# Tuning a nanobody against a barstar-domain protein

The target was a barstar (barnase inhibitor) domain-containing protein from *Sebaldella*, possibly just one domain of it, and the binder was a nanobody.

Target sequence: MKILSYKPREEKYGFILFSAKFGDRWDSIKEEDHIFIYSSDFEHITESVKSIYPFADPETKEIQEFFDACGMNCIPAVEWSKILIDLYKKEYKDIYLQRFIENFCNWIMDKKSDSDEIMIWGTL

Starting nanobody: QVQLVESGGGLVRTGGSLRLSCAASGSNVRILAVKWYRQAPGLQREWIATILGDGVTFYASSVEGRFTGSRENEETVYLYLNNLEPEDTAVYYCEVLLPGSRRSYWGQGTQVTVSS

This is the structural model for those sequences.
Amino acid sequence: MKILSYKPREEKYGFILFSAKFGDRWDSIKEEDHIFIYSSDFEHITESVKSIYPFADPETKEIQEFFDACGMNCIPAVEWSKILIDLYKKEYKDIYLQRFIENFCNWIMDKKSDSDEIMIWGTL
Amino acid sequence: QVQLVESGGGLVRTGGSLRLSCAASGSNVRILAVKWYRQAPGLQREWIATILGDGVTFYASSVEGRFTGSRENEETVYLYLNNLEPEDTAVYYCEVLLPGSRRSYWGQGTQVTVSS
Repeated sequence: MKILSYKPREEKYGFILFSAKFGDRWDSIKEEDHIFIYSSDFEHITESVKSIYPFADPETKEIQEFFDACGMNCIPAVEWSKILIDLYKKEYKDIYLQRFIENFCNWIMDKKSDSDEIMIWGTL
Repeated sequence: QVQLVESGGGLVRTGGSLRLSCAASGSNVRILAVKWYRQAPGLQREWIATILGDGVTFYASSVEGRFTGSRENEETVYLYLNNLEPEDTAVYYCEVLLPGSRRSYWGQGTQVTVSS
């Protein structure tokens, strides 16, 4: 499991992000298609993720009302494009945080180019 | 299809140990992460441990130092319960994340009973 980090605290929670394709079975995805981020580091991303809600799930057509920090969040590539734009607009207080955000955005861009969705699963 | 089975529960005296197993079966199954929960009678379900695919683990304060999670292989994860106390009596569940799945999978639970 690749850990992407800036300044994690000794917390017991975090988020797994992984890519998926519509209609794909869960066994078609490679291990390099996932990362883990500690909850304290993910706080720098959370507001940008929340900004896409509500949206319609492209598979079920159901409105996704809120980001669920304790469960599965199925986020299609088109919504990730909006999240990336929002993250790029922000100013970051130090070079290490900026590098963390850039590494996160690069990973998202790489995976969304070959995926239909990138999921966020809260480990709490 | 995927089937998830918890096992390894039982009756043990205070101070005893058990090994719980969370096993996923199906075509080409590979566990990405496991969360362990427990639910005692009359209480809400409590998160107790998370085991990531590379063996990195997190624990709730109530079990830290006594419980140890480990990955056996791509299909099986263990939770070692040591220095058990009567307060650890509960049904233990695992929730499994598989790569590329839009949902997680749950087993039916395994009973752990700790007697004085």

Residues are numbered sequentially along each chain, not by an antibody scheme. All structures were computed, and the effect of each change was inferred from the modelled interface rather than measured.

The starting design lay across the target's strands and neighbouring loops. CDR1 reached the target's Trp26, Ile29 and the stretch from Trp121 to Thr123. CDR2 covered its Met1, Phe36 and Tyr38, while CDR3 met its Ile16, Phe18 and Trp121 and the acidic Asp57 and Glu117. The framework joined in, including a salt bridge from binder Glu64 to target Lys12.

Each mutant was built on the running best, initially this design, and compared with it. All changes are to the binder.

## Mutant 1: Lys35→Glu

Lys35→Glu, in CDR1, was predicted to be strongly deleterious. The lysine had rested against target Trp121 and Thr123 and hydrogen-bonded to the backbone of Gly122. With glutamate, the model could not place the binder reliably. Backbone carbonyls welcome a positive hydrogen-bond donor, so a shorter, negative side chain was probably a poor match.

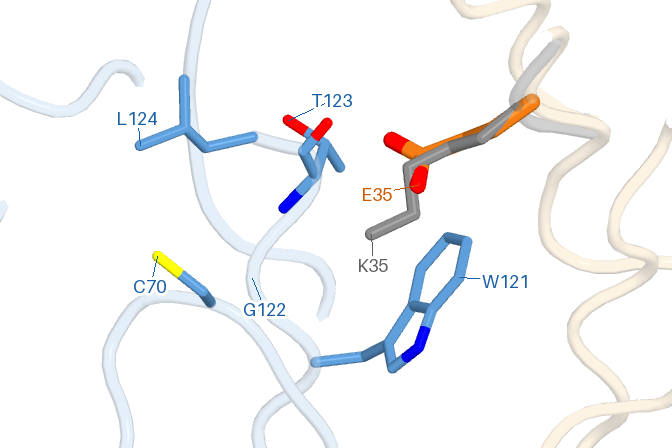
Lys35→Glu overlaid on the earlier pose near target Trp121 to Leu124, with the old side chain gray, the new one orange and the target blue. The close-ups each come from a single predicted structure, whose polar contacts are dashed; the text goes by what most predictions agree on, which may be fewer bonds.

## Mutant 2: Ala33→Pro + Asp54→Glu + Gly100→Ser

With Ala33→Pro + Asp54→Glu + Gly100→Ser, one change per CDR, predicted binding was greatly reduced. Ala33 had touched target Trp121, Asp54 had hydrogen-bonded to Met1's backbone, and Gly100 had skimmed Phe18 and Trp26. No convincing pose emerged. Adding proline or removing glycine restricts the backbone, but no single change could be blamed.

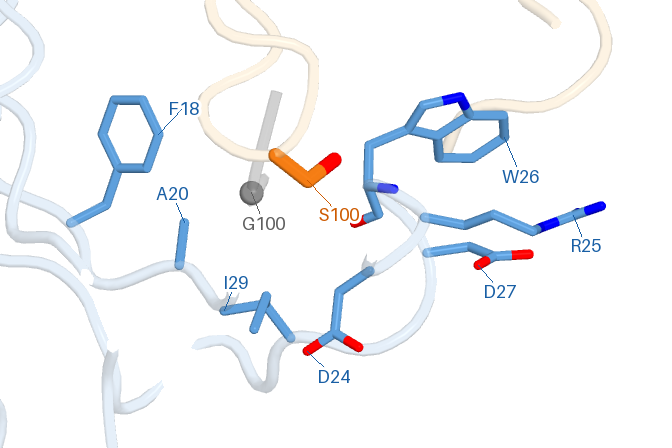
Gly100→Ser overlaid on the earlier pose, near target Phe18, Trp26 and Ile29.

## Mutant 3: Thr57→Val + Ser104→Thr

Thr57→Val + Ser104→Thr was expected to help. In CDR3, Ser104 had only grazed target Trp121, whereas threonine, with its extra methyl, packed against it. Position 57, in CDR2, made no lasting contact either way, and binder Lys35 gained packing on target Leu124. Better coverage of the tryptophan is a plausible explanation, though neither change was tested alone. Both entered the running best.

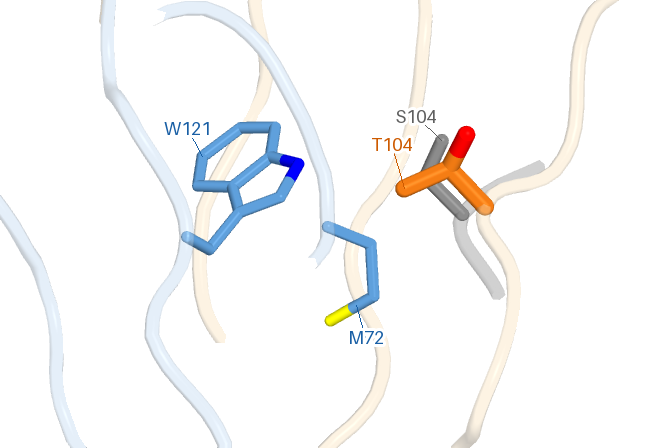
Ser104→Thr beside target Met72 and Trp121.

## Mutant 4: Lys35→Tyr + Thr50→Val + Pro99→Val

Lys35→Tyr + Thr50→Val + Pro99→Val was predicted to weaken binding severely. Lys35 had been hydrogen-bonding to the target backbone at Cys70, Gly122 and Leu124, and Thr50, in CDR2, at Thr123. Pro99, in CDR3, had leaned on target Ile29. The mutant's placement was uncertain, perhaps because tyrosine cannot mimic lysine's amine and valine lacks threonine's hydroxyl.

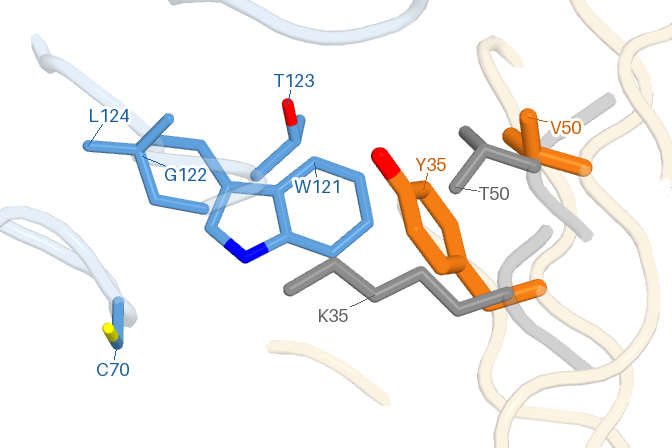
Lys35→Tyr + Thr50→Val near target Cys70 and Trp121 to Leu124.

## Mutant 5: Leu97→Pro + Arg102→Pro

The CDR3 pair Leu97→Pro + Arg102→Pro was predicted to be very harmful. Leu97 had sat on target Phe18 and Trp121, while Arg102 had formed salt bridges with Asp57, Glu59 and Glu117. No dependable pose remained. Proline offers neither leucine's reach nor arginine's charge, and it may also have distorted the loop.

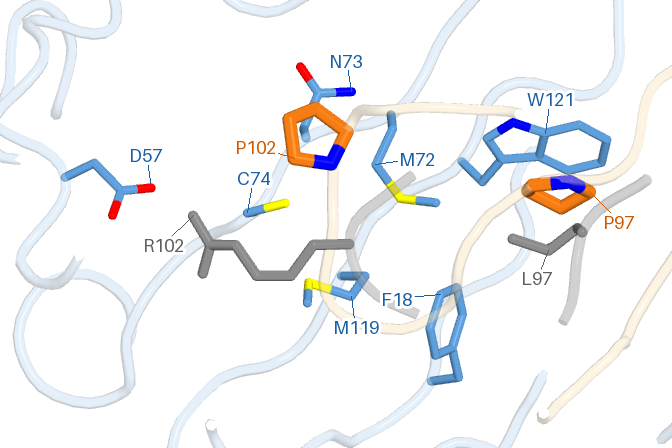
Leu97→Pro + Arg102→Pro overlaid on the earlier pose, near target Phe18, Asp57 and Trp121.

## Mutant 6: Val56→Thr

Predicted binding improved with Val56→Thr, in CDR2. Neither residue touched the target consistently. Elsewhere, binder Arg102 gained packing on target Glu117, and binder Arg30 lost its hydrogen bond to Ile29. These contacts do not clearly explain the gain, though a polar group may suit a position outside the interface. Thr56 was carried forward.

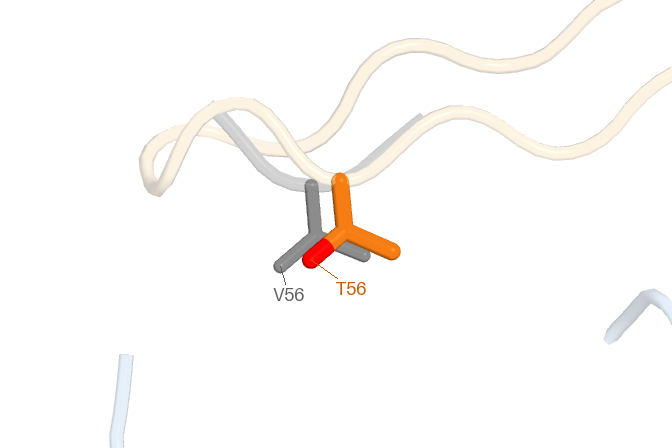
Val56→Thr, with no target residue close enough to draw.

## Mutant 7: Arg30→Tyr + Phe58→Arg

Arg30→Tyr + Phe58→Arg was expected to hurt badly. Arg30, in CDR1, had by then only brushed the target, but Phe58, in CDR2, had nestled against its Lys12, Phe36 and Tyr38. The model found no trustworthy arrangement. Putting a positive charge beside a lysine and aromatic rings is the likelier culprit, although the tyrosine could have contributed.

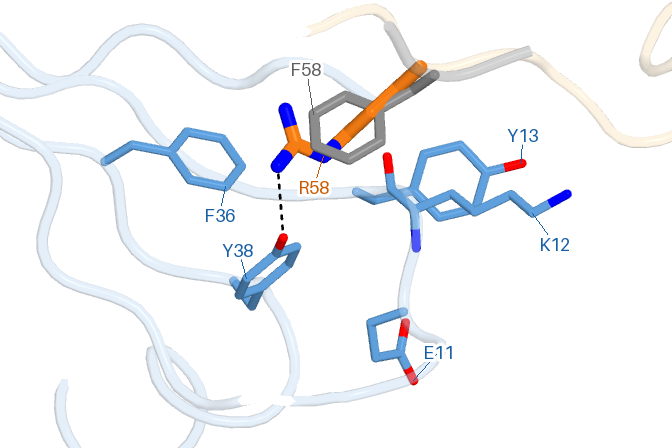
Phe58→Arg near target Lys12, Phe36 and Tyr38.

## Mutant 8: Leu52→Ser + Asp54→Phe + Leu97→Phe

Leu52→Ser + Asp54→Phe + Leu97→Phe greatly reduced predicted binding. In CDR2, Ser52 gave up leucine's contacts with target Met1 and Phe36, and Phe54 met Ile29 and His34 instead of Met1. In CDR3, Phe97 kept target Trp121 but traded Ile16 and Phe18 for Met72. The binder shifted, and its Phe58 lost target Tyr38. The new contacts apparently did not make up for the old hydrophobic fit.

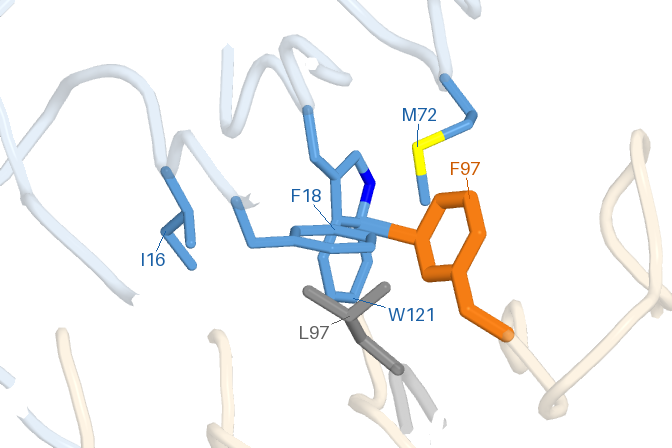
Leu97→Phe among target Ile16, Phe18, Met72 and Trp121.

## Mutant 9: Thr50→His

On its own, Thr50→His was predicted to be highly deleterious. This CDR2 threonine had both packed against target Thr123 and hydrogen-bonded to its backbone. Histidine left the pose unresolved. It can form hydrogen bonds too, but its ring was probably too bulky for the same geometry.

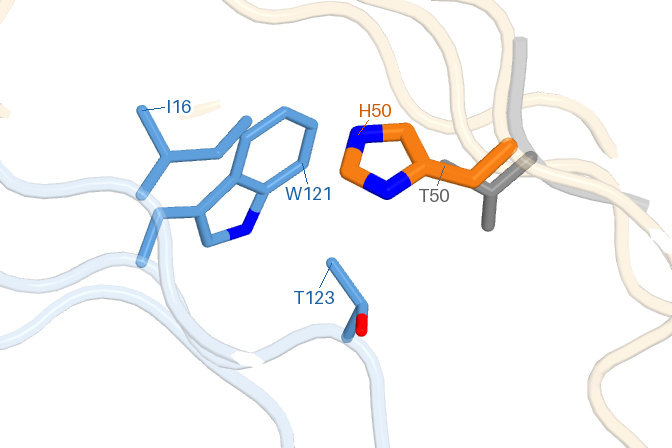
Thr50→His near target Ile16, Trp121 and Thr123.

## Mutant 10: Gly100→Ile

Gly100→Ile, in CDR3, was predicted to weaken binding sharply. The glycine backbone had hydrogen-bonded to target Glu32, whereas isoleucine lay against Arg25 and Trp26. Meanwhile, binder Lys35, Leu98 and Arg102 lost packing on target Leu124, Trp26 and Glu117, respectively. The loop may need glycine's flexibility more than extra hydrophobic surface.

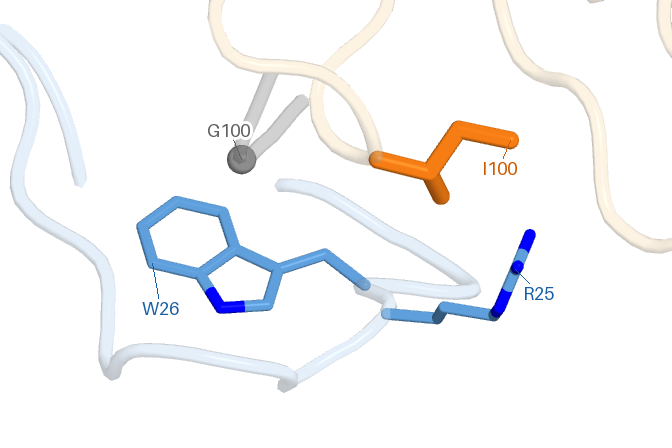
Gly100→Ile beside target Arg25 and Trp26, with the old binder overlaid on the new pose.

## Mutant 11: Arg30→Ser + Pro99→Gly + Ser101→Arg

Arg30→Ser + Pro99→Gly + Ser101→Arg was predicted to be beneficial. In CDR1, Ser30 settled against target Ile29, which arginine had merely grazed. In CDR3, Gly99 gave up proline's packing on target Glu32, and Arg101 made only glancing contacts where serine had hydrogen-bonded to Asp24.

Binder Leu32 gained target Phe18 and Lys35 gained a hydrogen bond to Thr123's backbone, while other contacts fell away, including binder Ala33 on Trp121. The benefit may have come from this overall resettling. All three changes joined the running best.

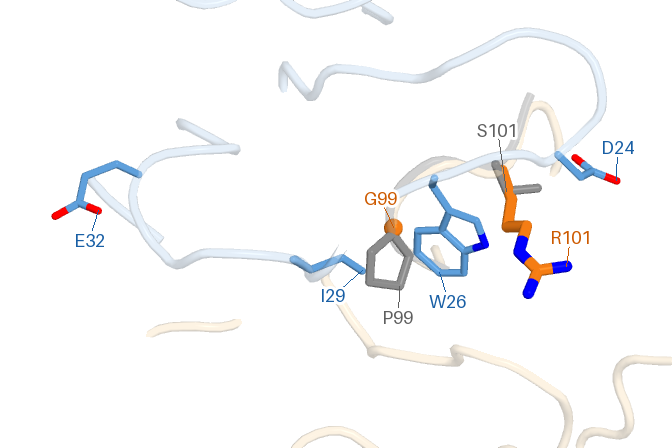
Pro99→Gly + Ser101→Arg near target Asp24, Trp26, Ile29 and Glu32.

## Mutant 12: Val29→Leu + Phe58→His

Predicted binding fell steeply with Val29→Leu + Phe58→His. Leu29, in CDR1, reached target Trp26, which valine no longer touched steadily. His58 kept target Lys12 and hydrogen-bonded to its backbone, but lost Phe36 and Tyr38, and the pose moved. As with arginine earlier, a more polar residue at 58 seemed a poor partner for those rings, though again it was not changed alone.

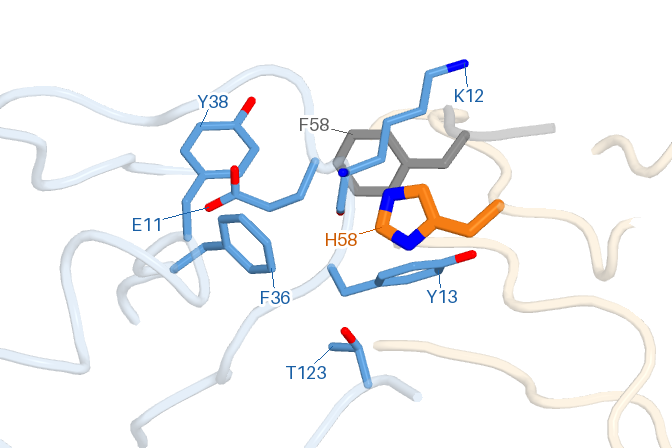
Phe58→His near target Lys12, Phe36 and Tyr38.

## Mutant 13: Leu52→Pro + Leu97→Tyr

Leu52→Pro + Leu97→Tyr was expected to do considerable harm. Pro52 exchanged target Phe36 for Met1, Ile16 and His34. Tyr97 kept Phe18 and hydrogen-bonded to Glu117, but left Ile16 and Trp121. The binder shifted, and its Lys35 lost the hydrogen bond to target Thr123. A ring at 97 may not fit where leucine does, although the proline could also have driven the move.

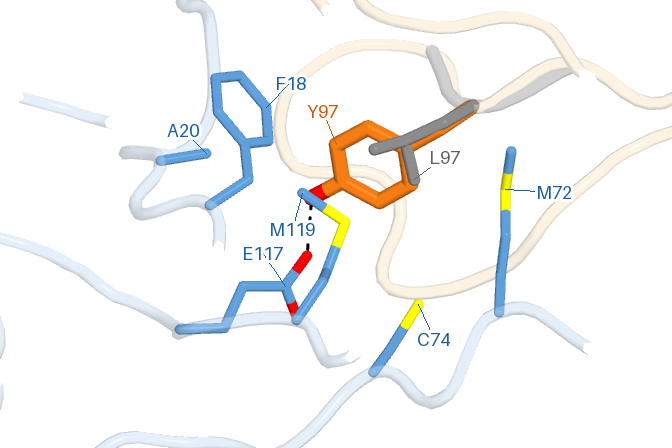
Leu97→Tyr near target Phe18, Glu117 and Met119, with the old binder overlaid on the new pose.

## Mutant 14: Ser30→Ala

Ser30→Ala, in CDR1, was predicted to strengthen binding. Both residues rested on target Ile29, so no new contact explains the result. Removing a hydroxyl beside a hydrophobic side chain may simply have made a better match. Ala30 went into the running best.

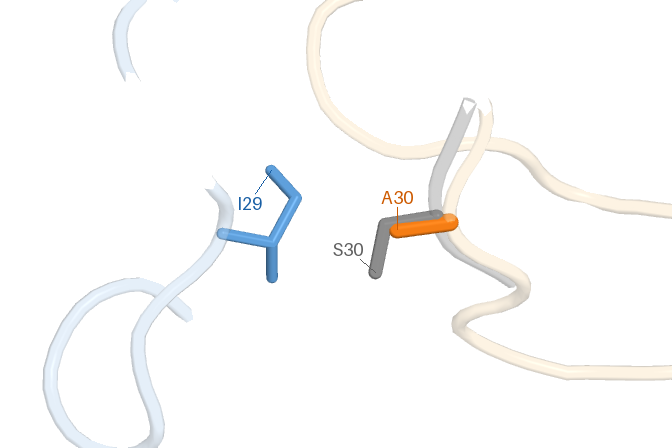
Ser30→Ala beside target Ile29.

## Mutant 15: Tyr59→Ile

Tyr59→Ile left predicted binding essentially unchanged. This CDR2 position hydrogen-bonded to target Lys12 through its own backbone, which isoleucine did too, so the side chain probably mattered little. The running best kept its tyrosine.

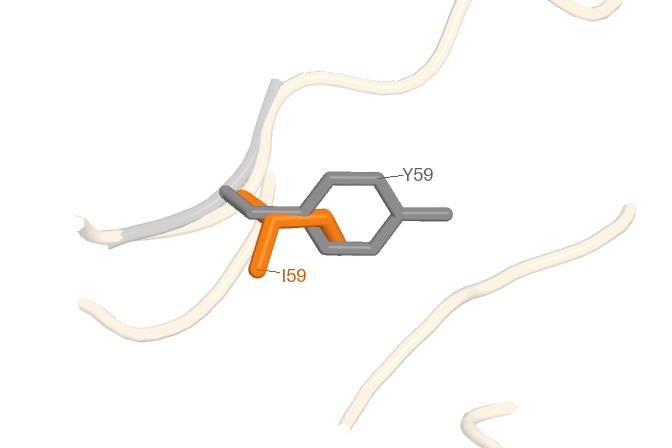
Tyr59→Ile, with no target residue near enough to show.

## Mutant 16: Arg101→Ser

Arg101→Ser, restoring the original CDR3 residue, was predicted to be very harmful. Arginine had by now come to lie against target Trp26, which serine only brushed. Binder Ala30 also lost target Ile29, although Ala33 and Lys35 regained contacts near the target's C-terminus. Arginine's long, positive side chain suits an aromatic ring. Serine had served in earlier designs, however, so the preference may depend on the changes at 30 and 99.

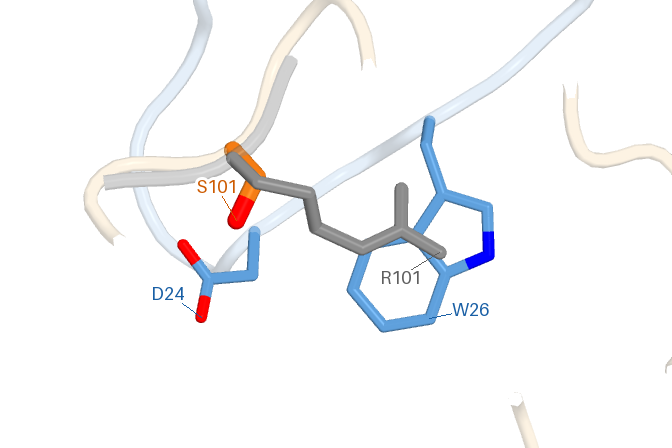
Arg101→Ser near target Asp24 and Trp26.

## Mutant 17: Asp54→Ile + Leu97→Trp + Gly99→Gln

For Asp54→Ile + Leu97→Trp + Gly99→Gln, predicted binding was drastically reduced. Asp54 had touched target Met1, Leu97 had fitted among Ile16, Phe18 and Trp121, and Gly99 had skimmed Trp26 and Ile29. The model could not settle on a pose. Crowding by the tryptophan is plausible, but the other changes may share responsibility.

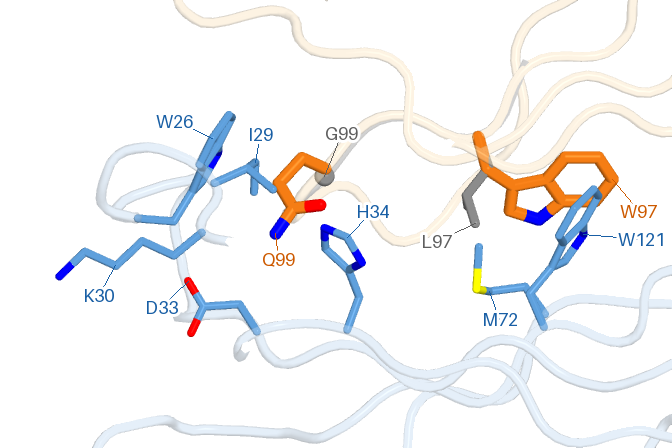
Leu97→Trp + Gly99→Gln overlaid on the earlier pose, near target Trp26, Ile29 and Trp121.

## The final design

The best design was mutant 14, carrying Arg30→Ala + Val56→Thr + Thr57→Val + Pro99→Gly + Ser101→Arg + Ser104→Thr. Its interface was modelled with confidence, and its predicted binding was far better than the starting design's.

Final nanobody: QVQLVESGGGLVRTGGSLRLSCAASGSNVAILAVKWYRQAPGLQREWIATILGDGTVFYASSVEGRFTGSRENEETVYLYLNNLEPEDTAVYYCEVLLGGRRRTYWGQGTQVTVSS

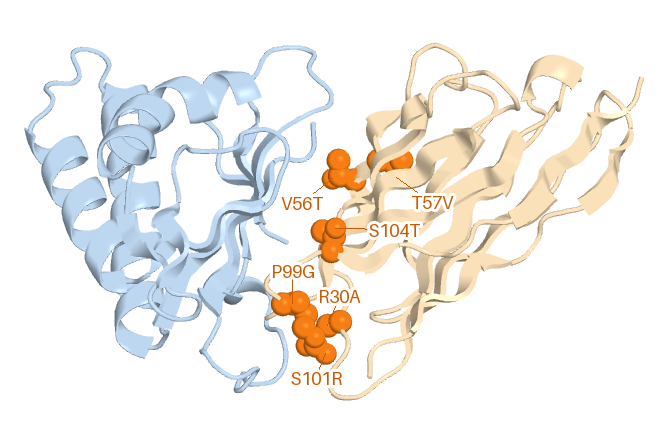
The final complex, with the target pale blue, the binder pale orange and side chains that differ from the start as orange spheres.

## What this target wants

The predictions favor medium-sized hydrophobic side chains on the target's strands: binder Leu97 on Ile16, Phe18 and Trp121, Leu32 on Phe18 and His34, and Leu52 on Phe36. Binder Phe58 suits target Phe36 and Tyr38, and Thr104 adds coverage of Trp121. Every mutant replacing Leu52, Phe58 or Leu97 fared much worse, though always with other changes present.

Around that core, they favor a positive donor, binder Lys35, against the target's C-terminal backbone, with a small threonine at 50 nearby. Binder Arg102 pairs with target Asp57 and Glu117, and Glu64 with Lys12. At the rim, they favor a small nonpolar Ala30 against target Ile29 and, in the final loop context, Arg101 on Trp26. Outside the interface, threonine was preferred to valine at 56.

The clearest things to avoid are a negative charge at binder position 35 and bulk at 50 or 100. Rings at 97, polar residues at 58 and added prolines in the contact loops also look risky. Several mutants gained contacts yet lost predicted binding, so the modelling favors preserving the central fit while refining its edges.